# Refining a nanobody against a YceI family protein, one residue at a time

The target is a YceI family protein from Cryomorphaceae, a group of marine and aquatic bacteria.

Target sequence: MKTILTTITAALIAVSTFAGNGDTEKTTHTVNTEKSTIFWTGKKVTGMHTGTLMLKDGTVTVKDGIPVEAMMTMNMTTIEVTDIQDAEMNGKLKGHLHSPDFFSTEENPEGVFKSTSFTPIEGAKDRMPNYTVKGMLTLKGITHEVEFPAFVAVRDNGIVANGKITIDRSKWDIKYGSSSFFEGLGDKVIYDDIDMNFVLSTK

The binder is a nanobody, a single antibody domain of 117 residues that reaches its target mainly through three loops, CDR1, CDR2 and CDR3.

Starting nanobody: QVQLQESGGGLVQAGGSLRLSCAASGSISSFDTLGWYRQAPGKQRELVAVIYSEGSIYADSVKGRFTISRDNAKNTVYLQMDSLRPEDTAVYYCNAFNRRDPGNGYWGQGTQVTVSS

Computed backbone of the complex, before any changes:
């Protein structure tokens, strides 16, 4: 079921007997995984941790300079912790994030995002978010809609984008330390919100 | 191999300001993140601020008071700390991380910031 909807090459059908307005076409750009990164942030009562997650592949499709489709496959096995210098403690958190308590990445090695809409943000200033993006996010085989503002720039040499997605991990059955699933945790609570700041470039 | 060296720490009264600098021995423009972390006595090291190509992340406790920035030409990362409070007292560490070099990134040796009441 992962990657069921691969990139659809739009068939351009243009037989025009009207004022010669040009054909409608879509252009699909492949994500550059070397220049694209997801920065995750998780918070607990006693602090926070940060790290990275890489894309396996993805595409962004544009029509007349406007994004119309995005598909991203996240390589969940690439979750890293960046804020802990001590190698033993870093390894313990990293191992926990990969375990069934969190993302269960051995059984669920891929996350998938498939966009459903790009709505322009009226009055967006330069380099500020210019689209509200909706799409379906699949983690651990569970799919929910997400909505987030994003900056998207379509350039002659490709597309760049950035944004912040905040998810409620409890919707994806990620229960460890969650007050939505357990009571009496006290200062052992790990907040349900996970922030994902992404930077994306295409080839 | 990049080496990081922090400077600019010291003793300051509450309400005061300090600017920390982190000089890198090589180019910082290729790192995915550059950041400042701090560790108070008896506590875990915590994130203060991280800068990446399209933005910055701040801990809630410093948001609005601290500003991270970088100068790629000087290979230097800065932390401007305003409206300092006694609870900001800590050793501040610079960090650089590149996902192509897996592990826990590059860390400086730290600079002490002490805020007196």

Residues are numbered sequentially along each chain, not by an antibody scheme. Everything here about structure and binding was computed; nothing was measured.

At the outset, the model can't place this nanobody on the target with any confidence. We know which loop each residue belongs to, but not what it touches. Each variant below is compared with the baseline, meaning the best design so far, and a replacement is carried forward only if it is predicted to beat that baseline.

1. Is threonine in place of Ile57 something I'd regret ordering, binding-wise? Probably; predicted binding gets worse, and the baseline stays as it is. Residue 57 is in CDR2, and the replacement swaps a greasy, branched side chain for a smaller one with a hydroxyl. Neither version has a trustworthy placement, so no contact explains the drop. Lost hydrophobic surface is a reasonable guess, but only a guess.

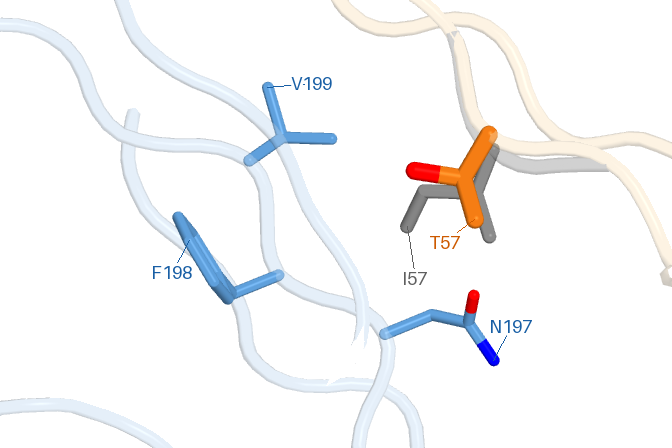
Threonine in place of the binder's Ile57, with the old side chain in gray, the new one in orange and target residues Asn197, Phe198 and Val199 in blue; the old binder is laid onto the new pose. Dashes in these pictures mark polar contacts in a single prediction; a bond that most other predictions lack is treated as absent in the text.

2. Suppose lysine in place of Thr33 were introduced into the binder. What would happen to its binding? It would probably weaken, by the model's estimate, so Thr33 stays. This CDR1 replacement trades a small, neutral side chain for a long, positively charged one. The interface is still unresolved on both sides of the comparison, so the contacts can't say whether length, charge or something else is to blame.

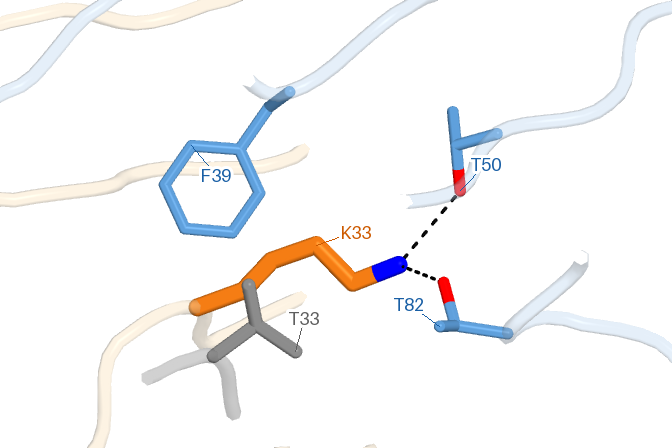
Lysine in place of the binder's Thr33, with target residues Phe39, Thr50 and Thr82 drawn.

3. Can you tell me whether aspartate in place of Glu54 improves or worsens binding to the target? The prediction is that it worsens it, and the baseline keeps Glu54. This is a gentle change in CDR2: the negative charge remains, on a side chain one carbon shorter. Reach may therefore matter more than charge here, but with no reliable placement before or after, that remains untested.

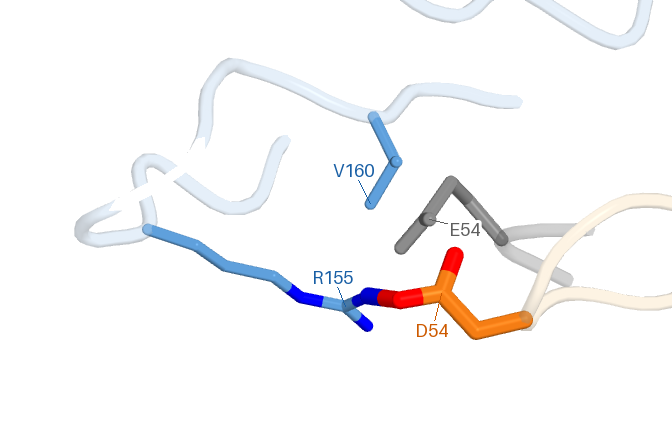
Aspartate in place of the binder's Glu54, with target residues Arg155 and Val160 drawn and the old binder laid onto the new pose.

4. Tell me whether the variant with aspartate in place of Phe97 gains or loses affinity for the target. It is predicted to lose affinity, so the baseline is unchanged. Residue 97 is in CDR3, and the replacement removes a large aromatic ring and adds a negative charge. That would hurt wherever the ring was buried against the target, though the uncertain placement means we can't confirm that it was.

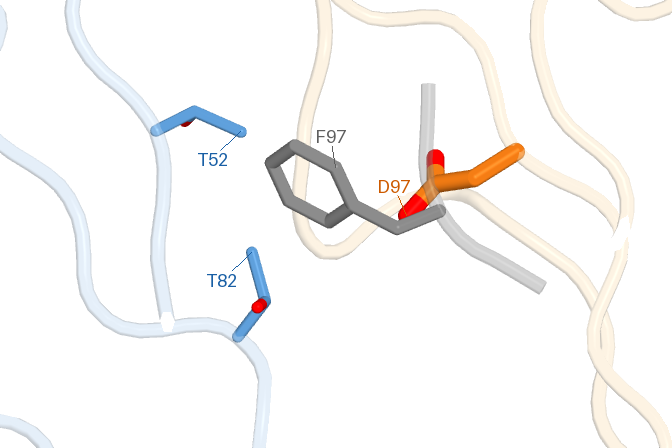
Aspartate in place of the binder's Phe97, with target residues Thr52 and Thr82 drawn.

5. Determine whether the variant with histidine in place of Arg99 retains, exceeds, or falls short of the binding of the baseline. It falls short in the prediction, and Arg99 stays. Also in CDR3, this replacement gives up a long side chain with a firm positive charge for a shorter ring that is mostly neutral at physiological pH. Lost reach or charge could account for the result, but no dependable contacts are available to test either idea.

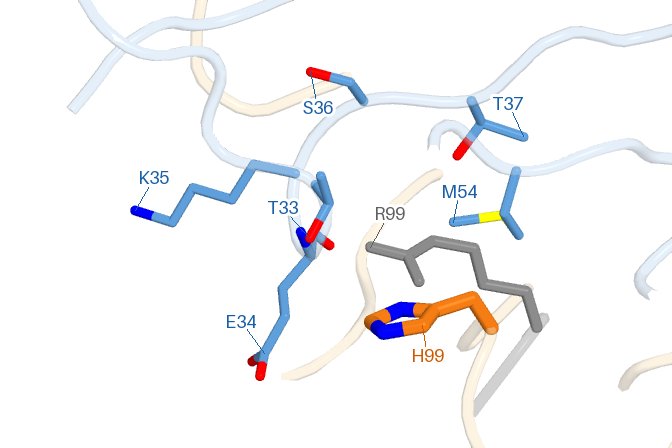
Histidine in place of the binder's Arg99, with target residues Thr33, Glu34, Lys35, Ser36, Thr37 and Met54 drawn.

6. Would the variant with tyrosine in place of Gly55 be a stronger or a weaker candidate for binding the target? Stronger, it seems, and by a large predicted margin; Tyr55 joins the baseline. Glycine has no side chain to offer, and its placement was uncertain. The new tyrosine, in CDR2, settles against the target's Asn162 and Val199. The likely benefit is a broad aromatic surface where there had been none.

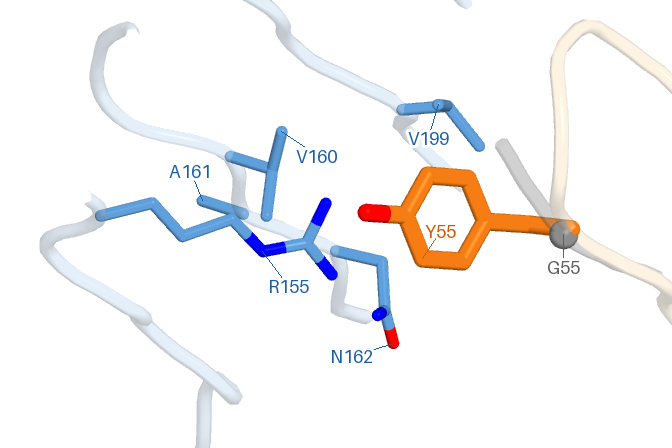
Tyrosine in place of the binder's Gly55, with target residues Arg155, Val160, Ala161, Asn162 and Val199 drawn and the old binder laid onto the new pose.

7. Is aspartate in place of Ser53 something I'd regret ordering, binding-wise? No, it is predicted to improve binding, and Asp53 is carried forward. The contacts don't make the reason obvious. Ser53, in CDR2, only grazed the target's Lys35 and Val199, and Asp53 makes no lasting contact of its own. Elsewhere, the binder's Tyr52 now hydrogen-bonds to the backbone of Lys35 and its Gln44 to Lys44, while Tyr37, Phe97 and Asn104 each lose a contact. A negative charge near Lys35 may help, but that is tentative.

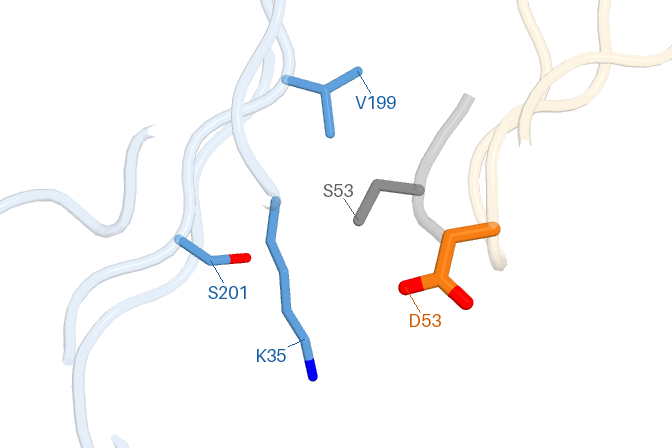
Aspartate in place of the binder's Ser53, with target residues Lys35, Val199 and Ser201 drawn.

8. Suppose methionine in place of Tyr52 were introduced into the binder. What would happen to its binding? It would likely improve, with a large predicted gain, so Met52 enters the baseline. Tyr52, in CDR2, hydrogen-bonded to the backbone of the target's Lys35 and lay against Lys35, Thr37, Phe39 and Val199. Met52 gives up the hydrogen bond and Lys35, keeps the other three neighbors and adds Asn197 and Phe198. A flexible, greasy side chain probably suits this partly hydrophobic patch. Tyr37 also gains hydrogen bonds to Thr50 and Thr82, so Met52 may not account for the whole gain directly.

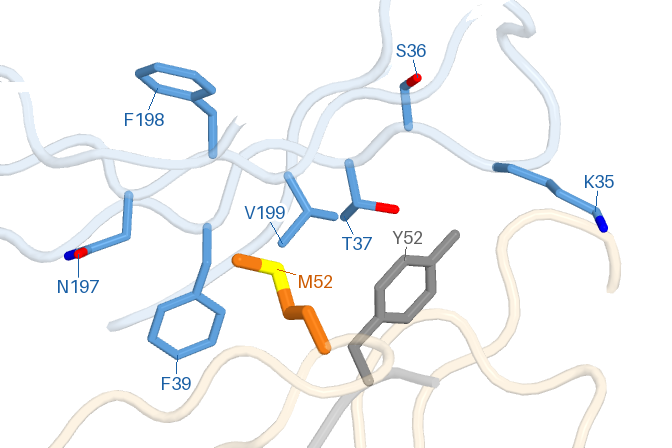
Methionine in place of the binder's Tyr52, with target residues Lys35, Ser36, Thr37, Phe39, Asn197, Phe198 and Val199 drawn.

9. Can you tell me whether glycine in place of Tyr55 improves or worsens binding to the target? It worsens it, and the predicted loss is large; Tyr55 stays. In the current baseline, that tyrosine lies against the target's Asn162, Gly163, Asn197 and Val199, with hydrogen bonds to Asn197 and the backbone of Gly163. Glycine keeps only a faint touch on Val199, and the whole binder shifts. Asp53 picks up a salt bridge with Lys35, which evidently doesn't make up for the missing ring.

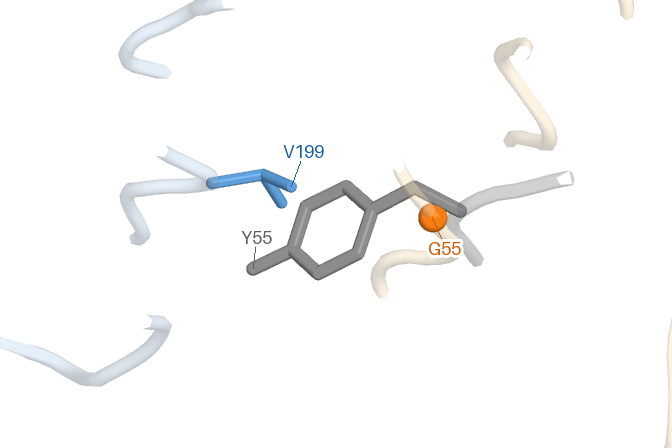
Glycine in place of the binder's Tyr55, with target residue Val199 drawn and the old binder laid onto the new pose.

10. Tell me whether the variant with leucine in place of Pro102 gains or loses affinity for the target. It loses affinity, heavily, according to the prediction, and Pro102 is kept. Both side chains rest against the target's Glu80, so the direct contact doesn't explain the result. Losses appear elsewhere: Asp32 leaves Met54, Tyr37 drops its hydrogen bond to Thr50, and Leu47 leaves Phe39. Proline is unusually rigid, so a looser CDR3 is one possible cause.

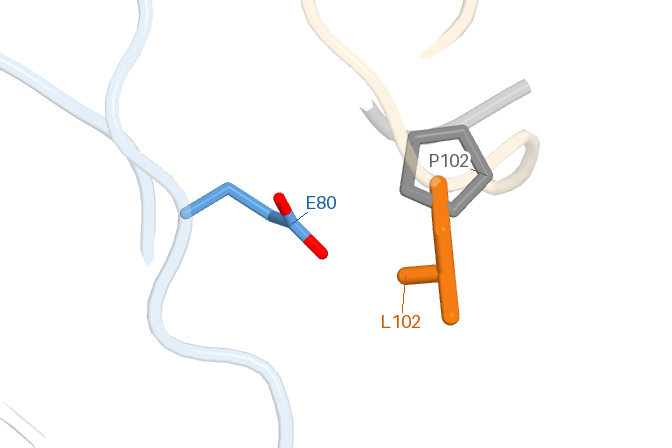
Leucine in place of the binder's Pro102, with target residue Glu80 drawn.

11. Determine whether the variant with methionine in place of Phe97 retains, exceeds, or falls short of the binding of the baseline. It falls far short in the prediction, so Phe97 remains. The phenylalanine lies against the target's Thr52, Glu80 and Thr82; methionine holds on to Thr82 alone, and the pose shifts. Methionine is greasy too, so hydrophobicity by itself seems not to be enough. The flat aromatic ring is probably what matters.

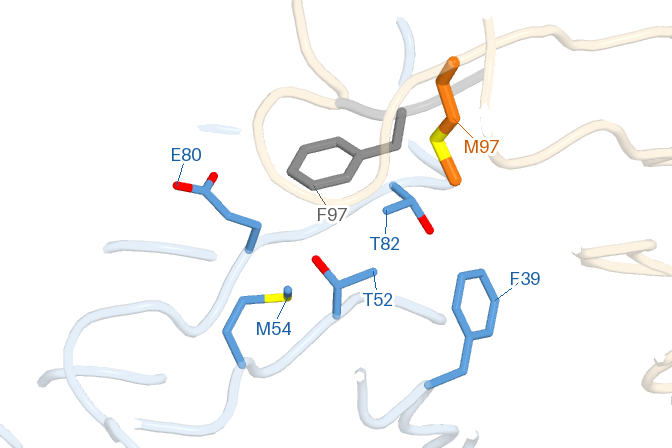
Methionine in place of the binder's Phe97, with target residues Phe39, Thr52, Met54, Glu80 and Thr82 drawn.

12. Would the variant with glycine in place of Arg99 be a stronger or a weaker candidate for binding the target? Weaker, it seems, by a wide predicted margin, and the baseline holds. Arg99 hydrogen-bonds to the target's Thr37 and to the backbone of Thr33 and Ser36, and it lies against Glu34 and Met54. Glycine leaves only a light brush with Met54, and the pose moves. One long, polar, charged side chain was serving several neighbors, and glycine can replace none of that.

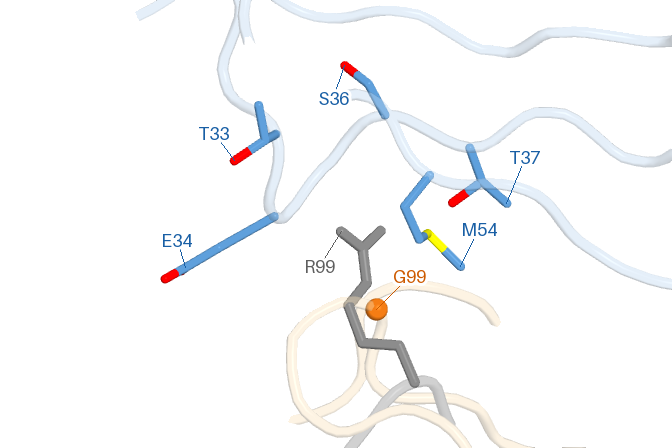
Glycine in place of the binder's Arg99, with target residues Thr33, Glu34, Ser36, Thr37 and Met54 drawn.

13. Is tyrosine in place of Asn104 something I'd regret ordering, binding-wise? Probably; predicted binding gets much worse, and Asn104 stays. This CDR3 asparagine hydrogen-bonds to the backbone of the target's Gln85 and nestles against Gln85, Ala87 and Asn90. Tyrosine makes no lasting contact with the target, and the pose shifts. The bulky ring is probably too large for the space the compact asparagine occupies.

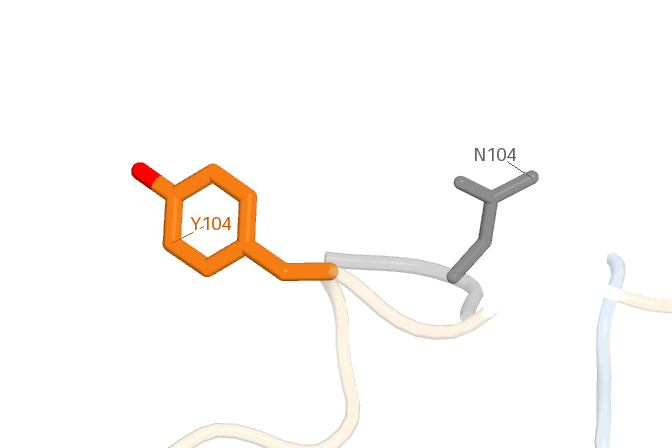
Tyrosine in place of the binder's Asn104, with the old binder laid onto the new pose and no target residue close enough to be drawn.

14. Suppose glutamine in place of Asp32 were introduced into the binder. What would happen to its binding? Probably little change at all, by the model's estimate, so the baseline keeps Asp32. Both side chains, in CDR1, sit against the target's Met54. Some neighboring contacts rearrange, with Arg99 and Asn95 losing hydrogen bonds to the target's backbone, yet the prediction barely responds. The negative charge appears dispensable here.

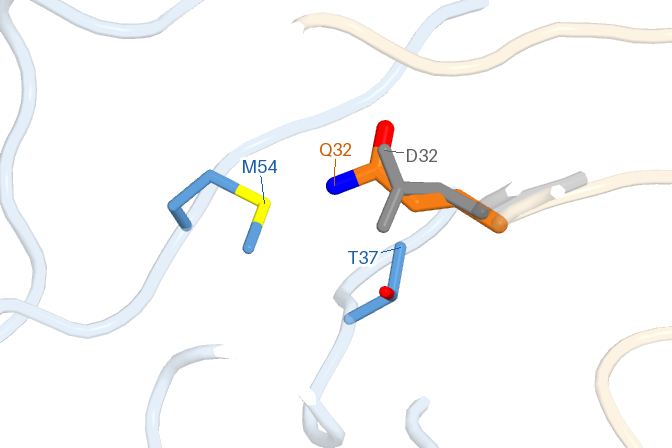
Glutamine in place of the binder's Asp32, with target residues Thr37 and Met54 drawn.

15. Can you tell me whether serine in place of Asn104 improves or worsens binding to the target? It is predicted to worsen it severely, and Asn104 stays again. Serine is polar but shorter, and it loses the hydrogen bond to the backbone of Gln85 along with the contacts to Gln85, Ala87 and Asn90. Arg100 finds new hydrogen bonds at Thr33, without rescuing the design. Polarity alone seems insufficient; the side chain probably also needs asparagine's reach.

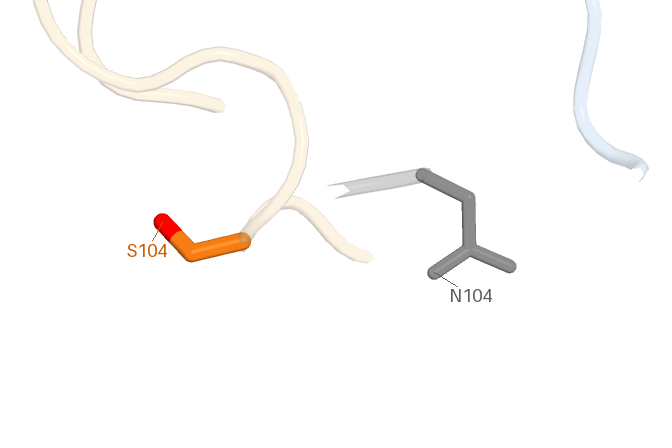
Serine in place of the binder's Asn104, with the old binder laid onto the new pose and no target residue close enough to be drawn.

16. Tell me whether the variant with phenylalanine in place of Asp32 gains or loses affinity for the target. It loses affinity, with a large predicted drop, and Asp32 remains. Phenylalanine makes no stable contact, so Met54 loses its partner. The binder's Met52 also lets go of Asn197 and Phe198, and Leu47 of Met48. New contacts from Ser30 and Phe31 to Glu34 don't compensate. A bulky, greasy ring probably fits poorly at this spot.

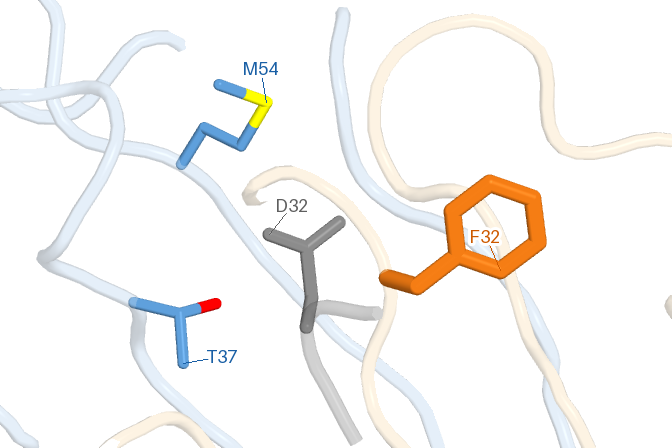
Phenylalanine in place of the binder's Asp32, with target residues Thr37 and Met54 drawn.

17. Determine whether the variant with tryptophan in place of Tyr55 retains, exceeds, or falls short of the binding of the baseline. It retains it, as far as the prediction can tell, and Tyr55 stays. Tryptophan still covers the target's Asn162, Gly163 and Val199 but gives up both of tyrosine's hydrogen bonds and the contact with Asn197. Broad aromatic surface therefore seems to matter more here than those hydrogen bonds.

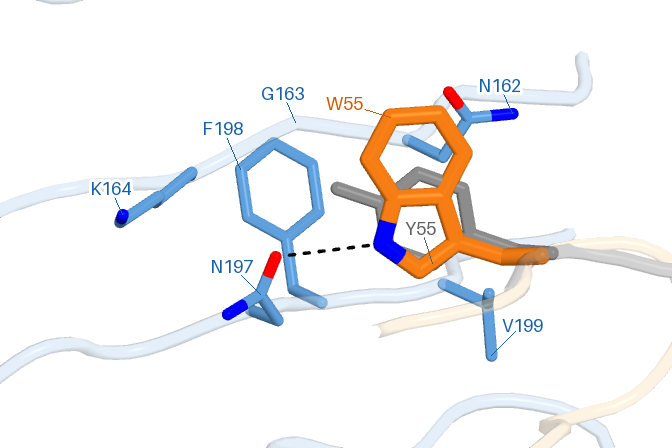
Tryptophan in place of the binder's Tyr55, with target residues Asn162, Gly163, Lys164, Asn197, Phe198 and Val199 drawn.

The best design overall carries three replacements, all in CDR2: methionine at 52, aspartate at 53 and tyrosine at 55. It is predicted to bind far better than the starting nanobody, and its modelled placement is now confident.

Final nanobody: QVQLQESGGGLVQAGGSLRLSCAASGSISSFDTLGWYRQAPGKQRELVAVIMDEYSIYADSVKGRFTISRDNAKNTVYLQMDSLRPEDTAVYYCNAFNRRDPGNGYWGQGTQVTVSS

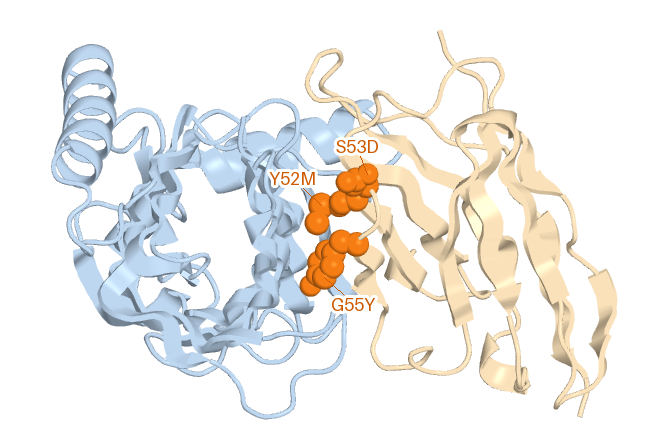
The whole final complex, with the target in pale blue, the binder in pale orange and the side chains that differ from the start shown as orange spheres.

So what does this target want from a binder? The predictions favor a large aromatic side chain at binder position 55, where tyrosine and tryptophan do about equally well and glycine fails. At 52 they favor methionine over tyrosine, set against the target's Thr37, Phe39, Asn197, Phe198 and Val199. Aspartate beats serine at 53, for reasons the contacts leave open.

CDR3 looks far less forgiving. Position 97 favors phenylalanine: neither a charged aspartate nor a greasy methionine stands in for it. Position 99 favors arginine, whose length and polarity serve the stretch from Thr33 to Thr37; histidine and glycine both do worse. Position 104 favors asparagine, with serine apparently too short and tyrosine too bulky. Proline is preferred to leucine at 102, perhaps for its stiffness.

In CDR1, position 32 accepts aspartate or glutamine beside Met54, but not phenylalanine. Ile57, Thr33 and Glu54 are also best left alone, though each was tested only once, before the placement was reliable. In the final model Ile57 lies against Phe39 and Asn197, which fits a preference for a greasy side chain there.

Other contacts look useful but were never tested, including Arg100's salt bridge with Glu34 and Tyr37's hydrogen bonds to Thr50 and Thr82. The predictions advise against stripping the side chain from 55 or 99, putting a bulky ring at 32 or 104, and assuming that any greasy residue can replace the ring at 97.